Biochemist: What are the two sequences?

Structural biologist: The target is hydrogenase maturation factor HypA from Rhodovastum atsumiense: MHETAIVRGLMRILEQKAAESGIRRIVSVRLKVGRLRGLESRQLRGCFALFAEDTLAEGAQLIIEEVPVQAHCPACDRSWVAAAYRLQCPGCGGTEAEIQTGRELYIESFEGERACPKDRTPAGASPFGRRHRITTL

The starting design is a 70-residue minibinder: SKYWDYLFNSFEYFSEEYARDPRLALRSFQRVYEYIMREYGDEIDEETKEDMRELYEAAVRRLRRRIRRQ

Computed backbone of the complex, before any changes:
Amino acid sequence: MHETAIVRGLMRILEQKAAESGIRRIVSVRLKVGRLRGLESRQLRGCFALFAEDTLAEGAQLIIEEVPVQAHCPACDRSWVAAAYRLQCPGCGGTEAEIQTGRELYIESFEGERACPKDRTPAGASPFGRRHRITTL
Amino acid sequence: SKYWDYLFNSFEYFSEEYARDPRLALRSFQRVYEYIMREYGDEIDEETKEDMRELYEAAVRRLRRRIRRQ
Repeated sequence: MHETAIVRGLMRILEQKAAESGIRRIVSVRLKVGRLRGLESRQLRGCFALFAEDTLAEGAQLIIEEVPVQAHCPACDRSWVAAAYRLQCPGCGGTEAEIQTGRELYIESFEGERACPKDRTPAGASPFGRRHRITTL
Repeated sequence: SKYWDYLFNSFEYFSEEYARDPRLALRSFQRVYEYIMREYGDEIDEETKEDMRELYEAAVRRLRRRIRRQ
């Protein structure tokens, strides 16, 4: 999986969702990334910053939340965090565990600013629109 | 790809190491890109090469912006 392709996909989604919501400037993006994706957060943030330049997301913060690997044993009805990708049930030793989390890659939400209303804001008011959080699920 | 990773890490390294000399950072980064493509280009699939070109162009644009701001 290439970080460039991932970031390009994220930018397309952000542009589409921002347009649908009237957002002219994106200030932050919250991204859920499963541990099983093997993506390095530093590289992903750096790549995002490069490709966001000269777009509505320029300077936006990329907030990466790693989702741990959670497994579930259907025999024991037990869930645990798989620390080393080992899926053997700690209760019964069974090997039929199901992965419940750890494969995620999606934008949870982003915050952005709409254009100001047609009139300029009164003296003392911020020249920027209010921030809006858009949940993209 | 190890080649994309190496290129990106070199960009960050030179940007930080030569923060006070963005012309040197730019030239050093370009030399790394030229070296990779010359010595290993035949081993790199076309999709990865395209991703590396896009990274290269974005990084060069960023470094040239820093040069102009000095």

Biochemist: And the site?

Structural biologist: It runs along the target's helices from Thr4 to Arg8 and from Arg42 to Phe51, plus loop residues His2, Glu53, Asp54 and Glu58. Every structure and binding effect here is computed by a model, not measured. The starting design has no reliable pose on the target.

Biochemist: What does W4F+D5E+Y6F do, in the binder's first helix?

Structural biologist: It comes out behind in the prediction. Neither version docks convincingly, so no contacts explain why. The start remains the running best.

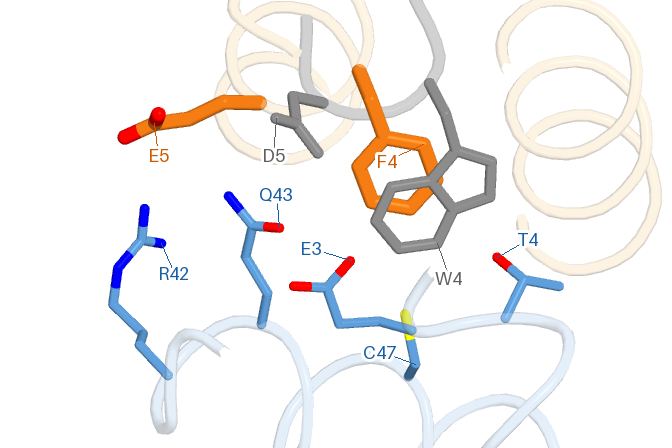
W4F and D5E near the target's Thr4, Arg42 and Gln43, with old side chains gray, new ones orange and target residues blue. Only one of the repeated predictions is pictured each time, with dashes for its possible hydrogen bonds; some don't hold up in repeat predictions, and the text doesn't count them.

Biochemist: And W4F+D51N+L55F, which also involves the third helix?

Structural biologist: That comes out ahead and becomes the running best. A defined pose appears: the binder's Phe4 rests against the target's Thr4 and Gln43, its Asn51 meets His2 and hydrogen-bonds to Thr4, and its Phe55 covers Cys47 and Leu50. The changes share the credit.

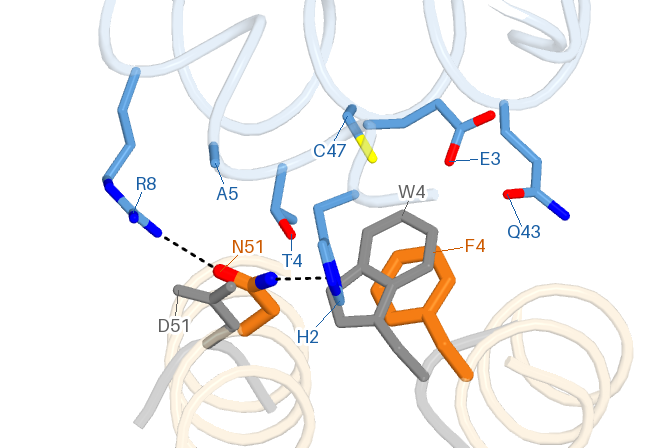
W4F and D51N beside the target's His2, Thr4 and Gln43.

Biochemist: What about E54H?

Structural biologist: It is predicted to be harmful, so it is dropped. The binder's Glu54 forms a salt bridge with the target's Arg8, and with histidine the pose becomes uncertain. This version of the design may depend on that charge pair.

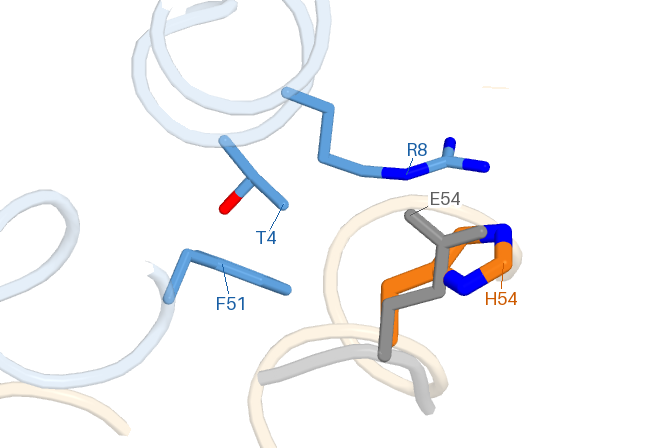
E54H with the target's Thr4, Arg8 and Phe51.

Biochemist: R20N, in a binder loop?

Structural biologist: The prediction hardly moves. Neither side chain holds a contact with the target, and Arg20 stays.

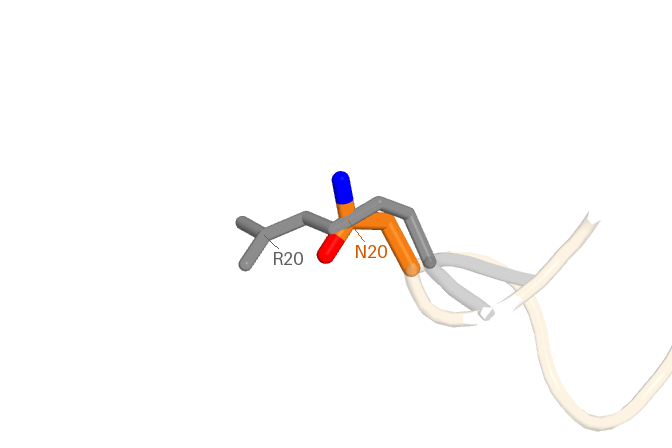
R20N, with no target residue close enough to draw.

Biochemist: How does N9D+F11L+T48D+E54H fare?

Structural biologist: This step comes out ahead, and all four changes carry forward. The binder's Asp9 turns a hydrogen bond with the target's Arg42 into a salt bridge. Its His54 gives up the charge pair with Arg8, but hydrogen-bonds to it and lies against the target's Phe51. Its Leu11 only grazes Leu50, where phenylalanine packed, and position 48 stays marginal.

Elsewhere, the binder's Phe4 shifts from Thr4 to His2, its Phe8 gains Cys47, its Glu47 leaves His2, and its Asn51 loses the hydrogen bond. Histidine's effect evidently depends on context, perhaps on the new bridge to Arg42.

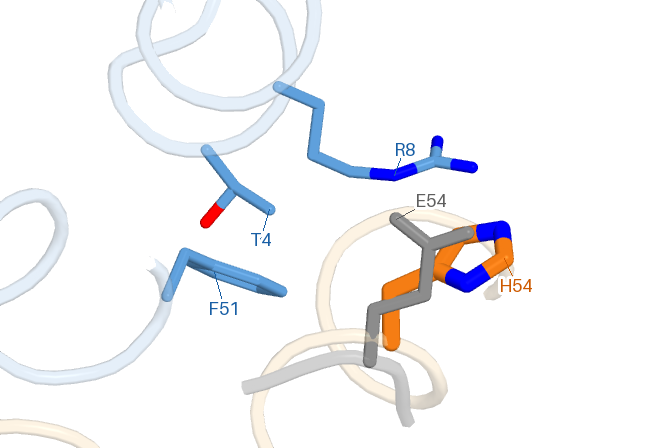
E54H near the target's Arg8 and Phe51.

Biochemist: And F55I?

Structural biologist: It falls far behind in the prediction and is discarded. The binder's Phe55 covers the target's Cys47 and Leu50, while isoleucine leaves no dependable pose. A smaller, branched side chain probably cannot fill that patch as a flat ring does.

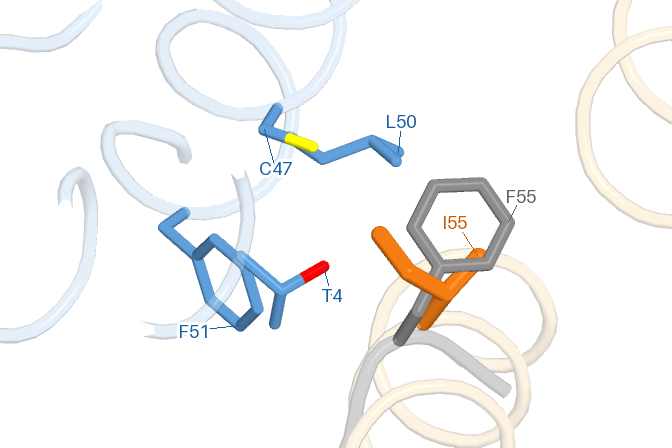
F55I against the target's Cys47, Leu50 and Phe51.

Biochemist: R65K, further along that helix?

Structural biologist: It is predicted to be harmless, with no gain, so arginine stays. The binder's Arg65 pairs with the target's Glu53 and Asp54, and lysine with Asp54 and Glu58. Either positive charge seems to suit this acidic loop.

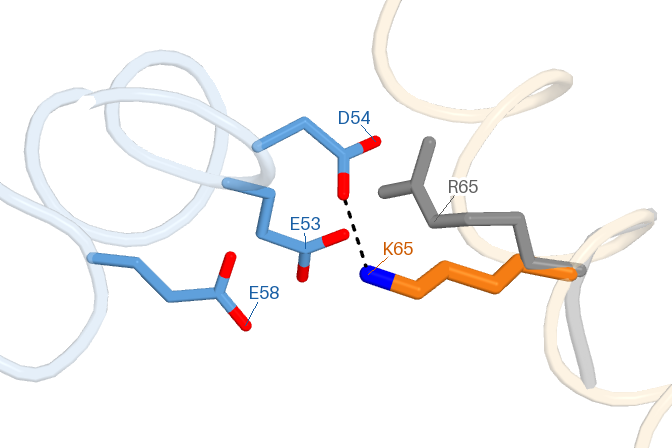
R65K facing the target's Glu53, Asp54 and Glu58.

Biochemist: What happens with R62M?

Structural biologist: The design comes out behind, and Arg62 is retained. Methionine still lies along the target's Leu50 and Glu53 but cannot form arginine's salt bridge to Glu53, which suggests the charge matters. The binder's Phe4 also loses touch with His2.

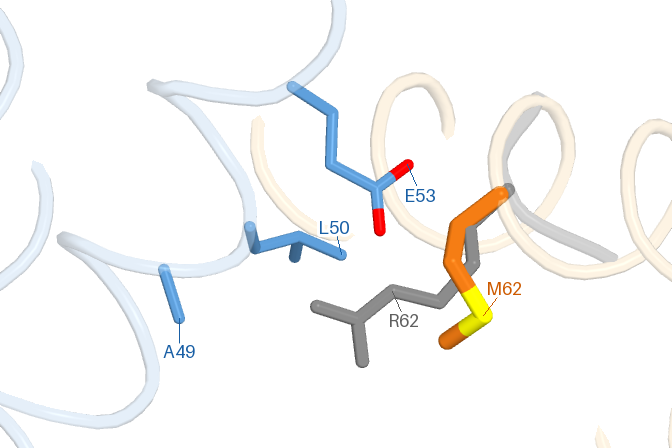
R62M beside the target's Leu50 and Glu53.

Biochemist: And N51F?

Structural biologist: That is predicted to be harmful and is set aside. The binder's Asn51 sits against the target's His2 and Thr4, whereas the ring contacts His2 and Ala5. A bulky, nonpolar group may fit this fairly polar corner poorly.

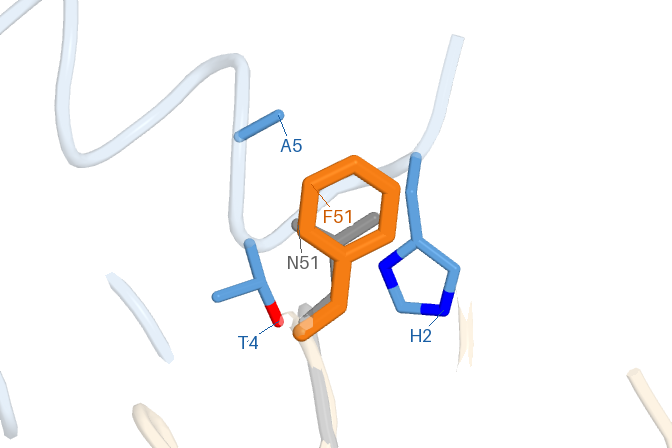
N51F near the target's His2, Thr4 and Ala5.

Biochemist: How about F4Y+D9Y+H54L?

Structural biologist: It comes out behind, so none is kept. The binder's Tyr4 leaves the target's His2 and hydrogen-bonds to Thr4. Its Tyr9 touches Arg42 without a salt bridge, and its Phe8 loses Arg42. Its Leu54 still meets Arg8 but gives up the hydrogen bond and the target's Phe51. Weaker pairing with the arginines is a plausible cause, though no change is isolated.

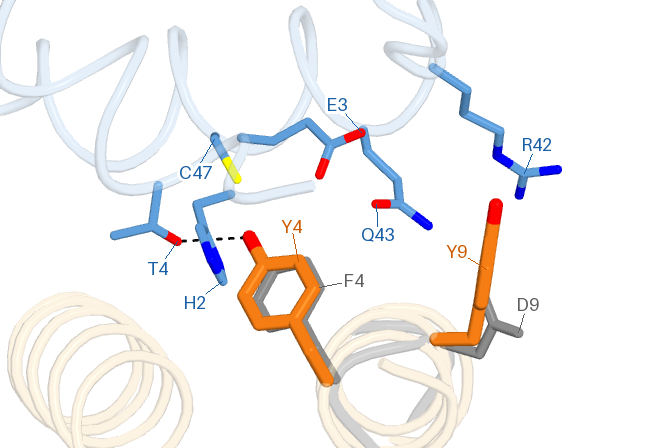
F4Y and D9Y with the target's His2, Thr4, Arg42 and Gln43.

Biochemist: N51G+A58Q+A59E+R62D, all in the third helix?

Structural biologist: The predicted harm is large, and the step is rejected. No trustworthy pose remains. In the running best, the binder's Ala58 nestles against the target's Leu50 and Phe51, and its Ala59 brushes Leu50. Glutamine might crowd that patch, Asp62 could repel the target's Glu53, and glycine removes the side chain that meets His2 and Thr4.

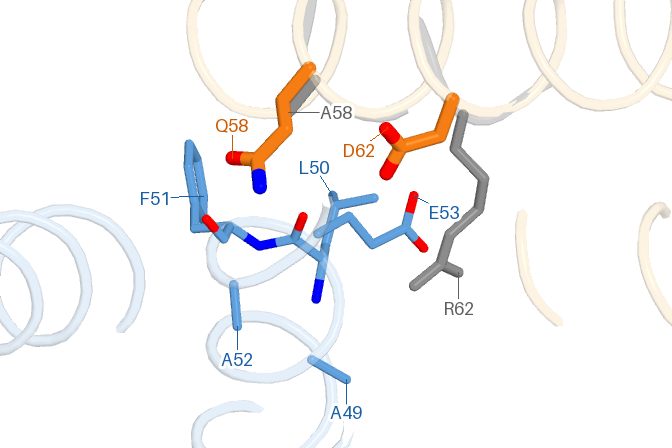
R62D and A58Q overlaid on the earlier design's pose, near the target's Leu50, Phe51 and Glu53.

Biochemist: What of D9E+E12N+N51E?

Structural biologist: This comes out behind and is not adopted. The binder's Glu9 keeps the salt bridge to the target's Arg42, but its Asn12 gives one up. Its Glu51 leaves His2, hydrogen-bonds to Thr4 and the Ala5 backbone, and pairs with Arg8. Its Phe4 also leaves His2, joining Phe55 against Thr4. New polar contacts do not guarantee a better prediction.

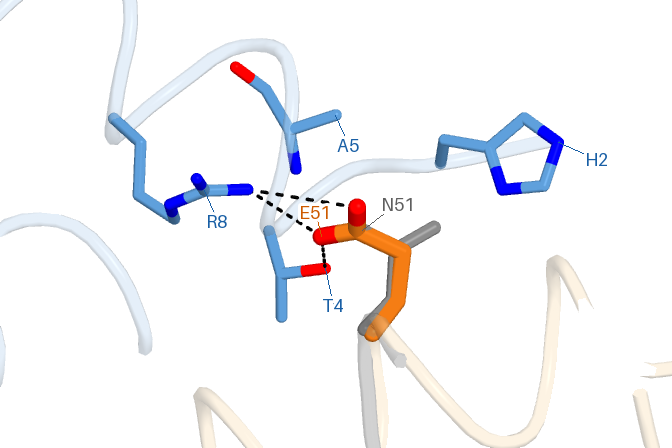
N51E among the target's His2, Thr4, Ala5 and Arg8.

Biochemist: E17K, in the first helix?

Structural biologist: It is predicted to be helpful and joins the running best. Neither residue has a lasting contact with the target, so the interface does not explain the gain.

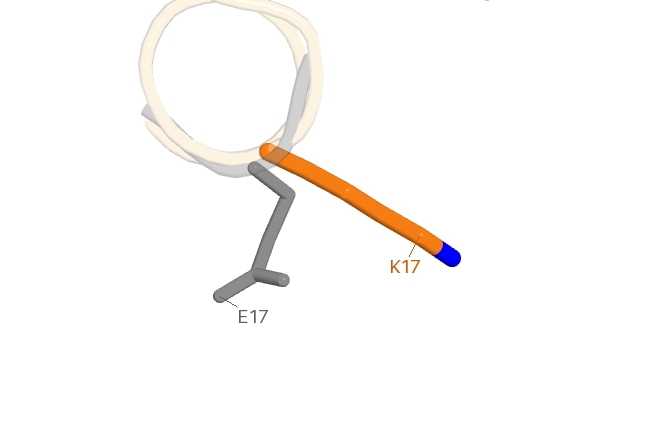
E17K, with no target residue within drawing range.

Biochemist: And D5S+R20N+I36L?

Structural biologist: The combination comes out behind and is dropped. The binder's Ser5 hydrogen-bonds to the target's Gln43, as Asp5 does, and positions 20 and 36 stay off the interface. The contacts leave the cause unclear.

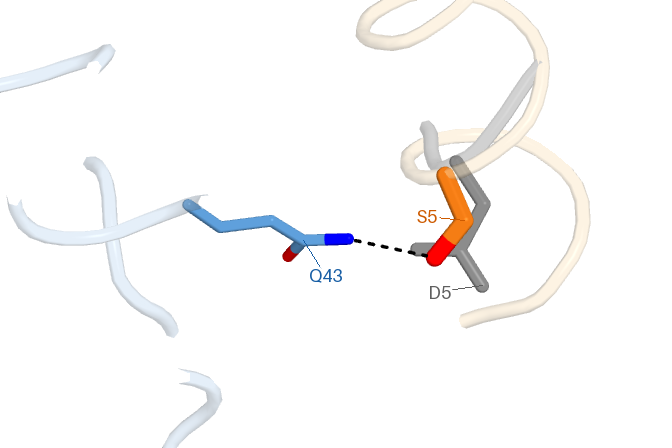
D5S next to the target's Gln43.

Biochemist: Y35E, in the second helix?

Structural biologist: That comes out ahead in the prediction, giving a new running best. Neither side chain engages the target, so any benefit is presumably indirect.

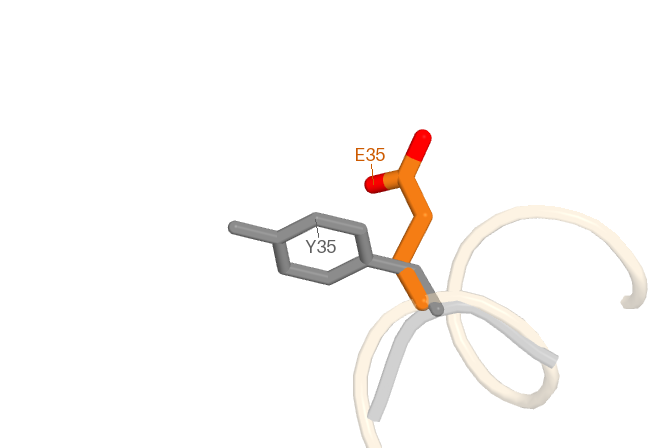
Y35E, with no target residue near enough to show.

Biochemist: What does A59G do?

Structural biologist: It is predicted to be neutral, and alanine stays. Both residues merely skim the target's Leu50, although with glycine the binder's Leu11 settles against it.

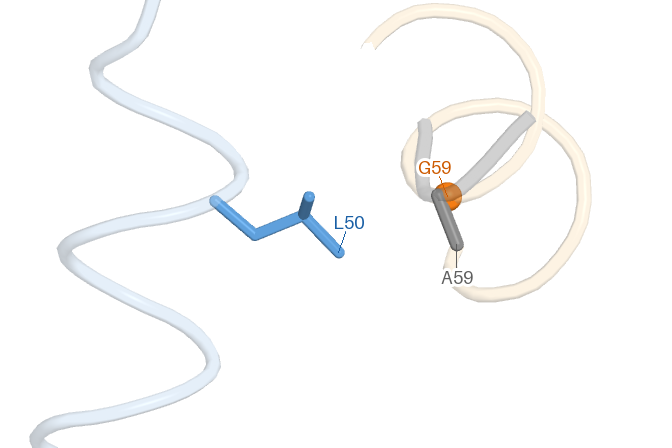
A59G beside the target's Leu50.

Biochemist: And D5E+F8Y+N51D+H54E?

Structural biologist: It comes out far behind and is discarded. The binder's Glu5 loses the hydrogen bond to the target's Gln43. Its Tyr8 hydrogen-bonds to the Arg42 backbone but leaves Cys47. Its Asp51 keeps His2 and loses Thr4, which Phe4 picks up. Its Glu54 restores the Arg8 salt bridge but loses the target's Phe51. Lost packing may outweigh the polar gains, but the blame cannot be assigned.

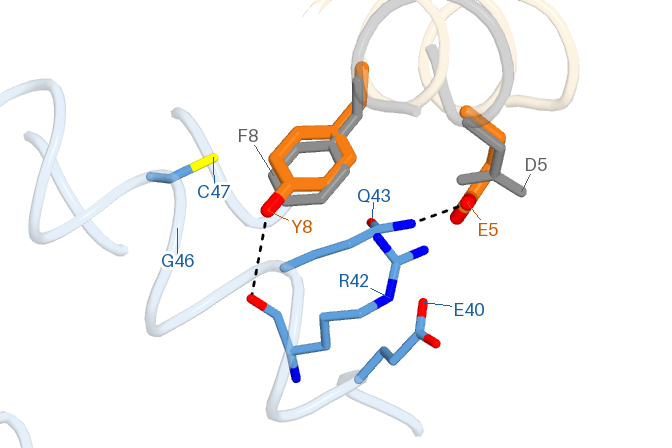
F8Y and D5E near the target's Arg42, Gln43, Gly46 and Cys47.

Biochemist: E43Y, in the second helix?

Structural biologist: The prediction is essentially level, so the binder keeps Glu43. Neither residue makes a stable contact with the target.

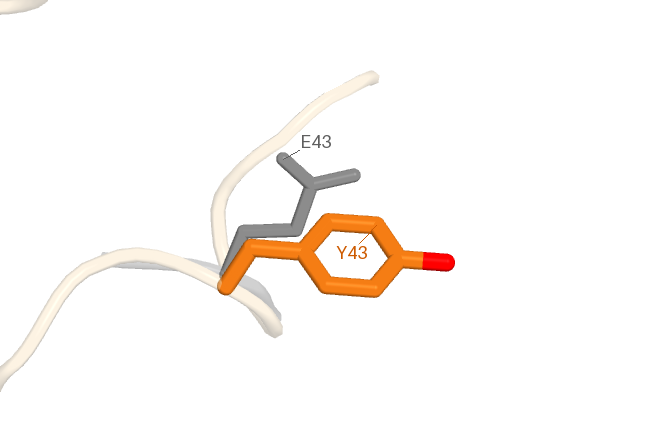
E43Y, with no target residue close enough to appear.

Biochemist: And E12M?

Structural biologist: It is predicted to be harmless but is not carried forward. The binder's Glu12 pairs with the target's Arg42, which methionine scarcely reaches. That bridge seems dispensable, perhaps because the binder's Asp9 also pairs with Arg42.

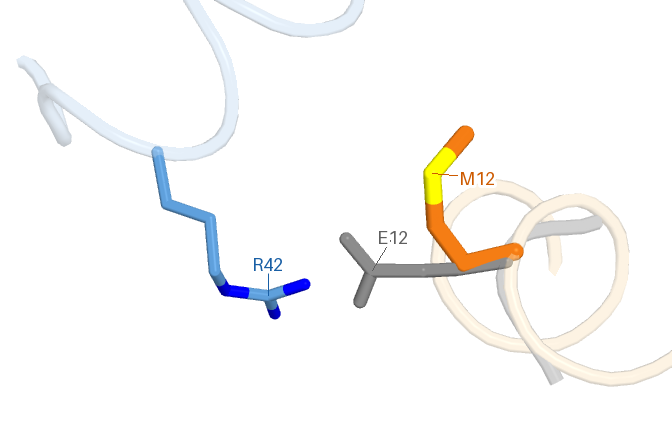
E12M beside the target's Arg42.

Biochemist: Which design is best overall?

Structural biologist: The one carrying W4F+N9D+F11L+E17K+Y35E+T48D+D51N+E54H+L55F. It comes out far ahead of the start, with a confidently predicted interface: SKYFDYLFDSLEYFSEKYARDPRLALRSFQRVYEEIMREYGDEIDEEDKENMRHFYEAAVRRLRRRIRRQ

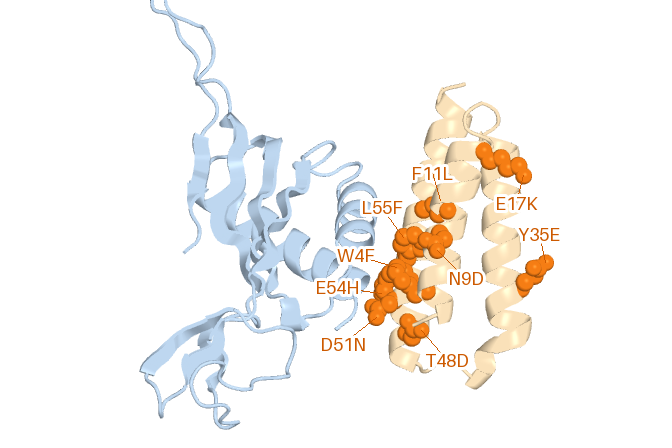
The whole final complex, with the target pale blue, the binder pale orange and side chains that differ from the start as orange spheres.

Biochemist: So what does this target want from a binder?

Structural biologist: The predictions favor a nonpolar center with matched charges around it. The binder's Phe55 covers the target's Cys47 and Leu50, its Phe8 lies across Arg42, Gln43, Gly46 and Cys47, and its Phe4 meets His2 and Gln43. Its small Ala58 fits against Leu50 and Phe51.

At the edges, they favor the binder's Asp9 opposite Arg42, Asp5 by Gln43, compact Asn51 by His2 and Thr4, and, in this context, His54 against Arg8 and the target's Phe51. The target's acidic loop suits arginine at binder position 62 and arginine or lysine at 65.

The clearest things to avoid are isoleucine at binder position 55, phenylalanine at 51 and losing the positive charge at 62. Tyrosine at 4 or 8 and acids at 51 are also suspect, though they are only tried alongside other changes.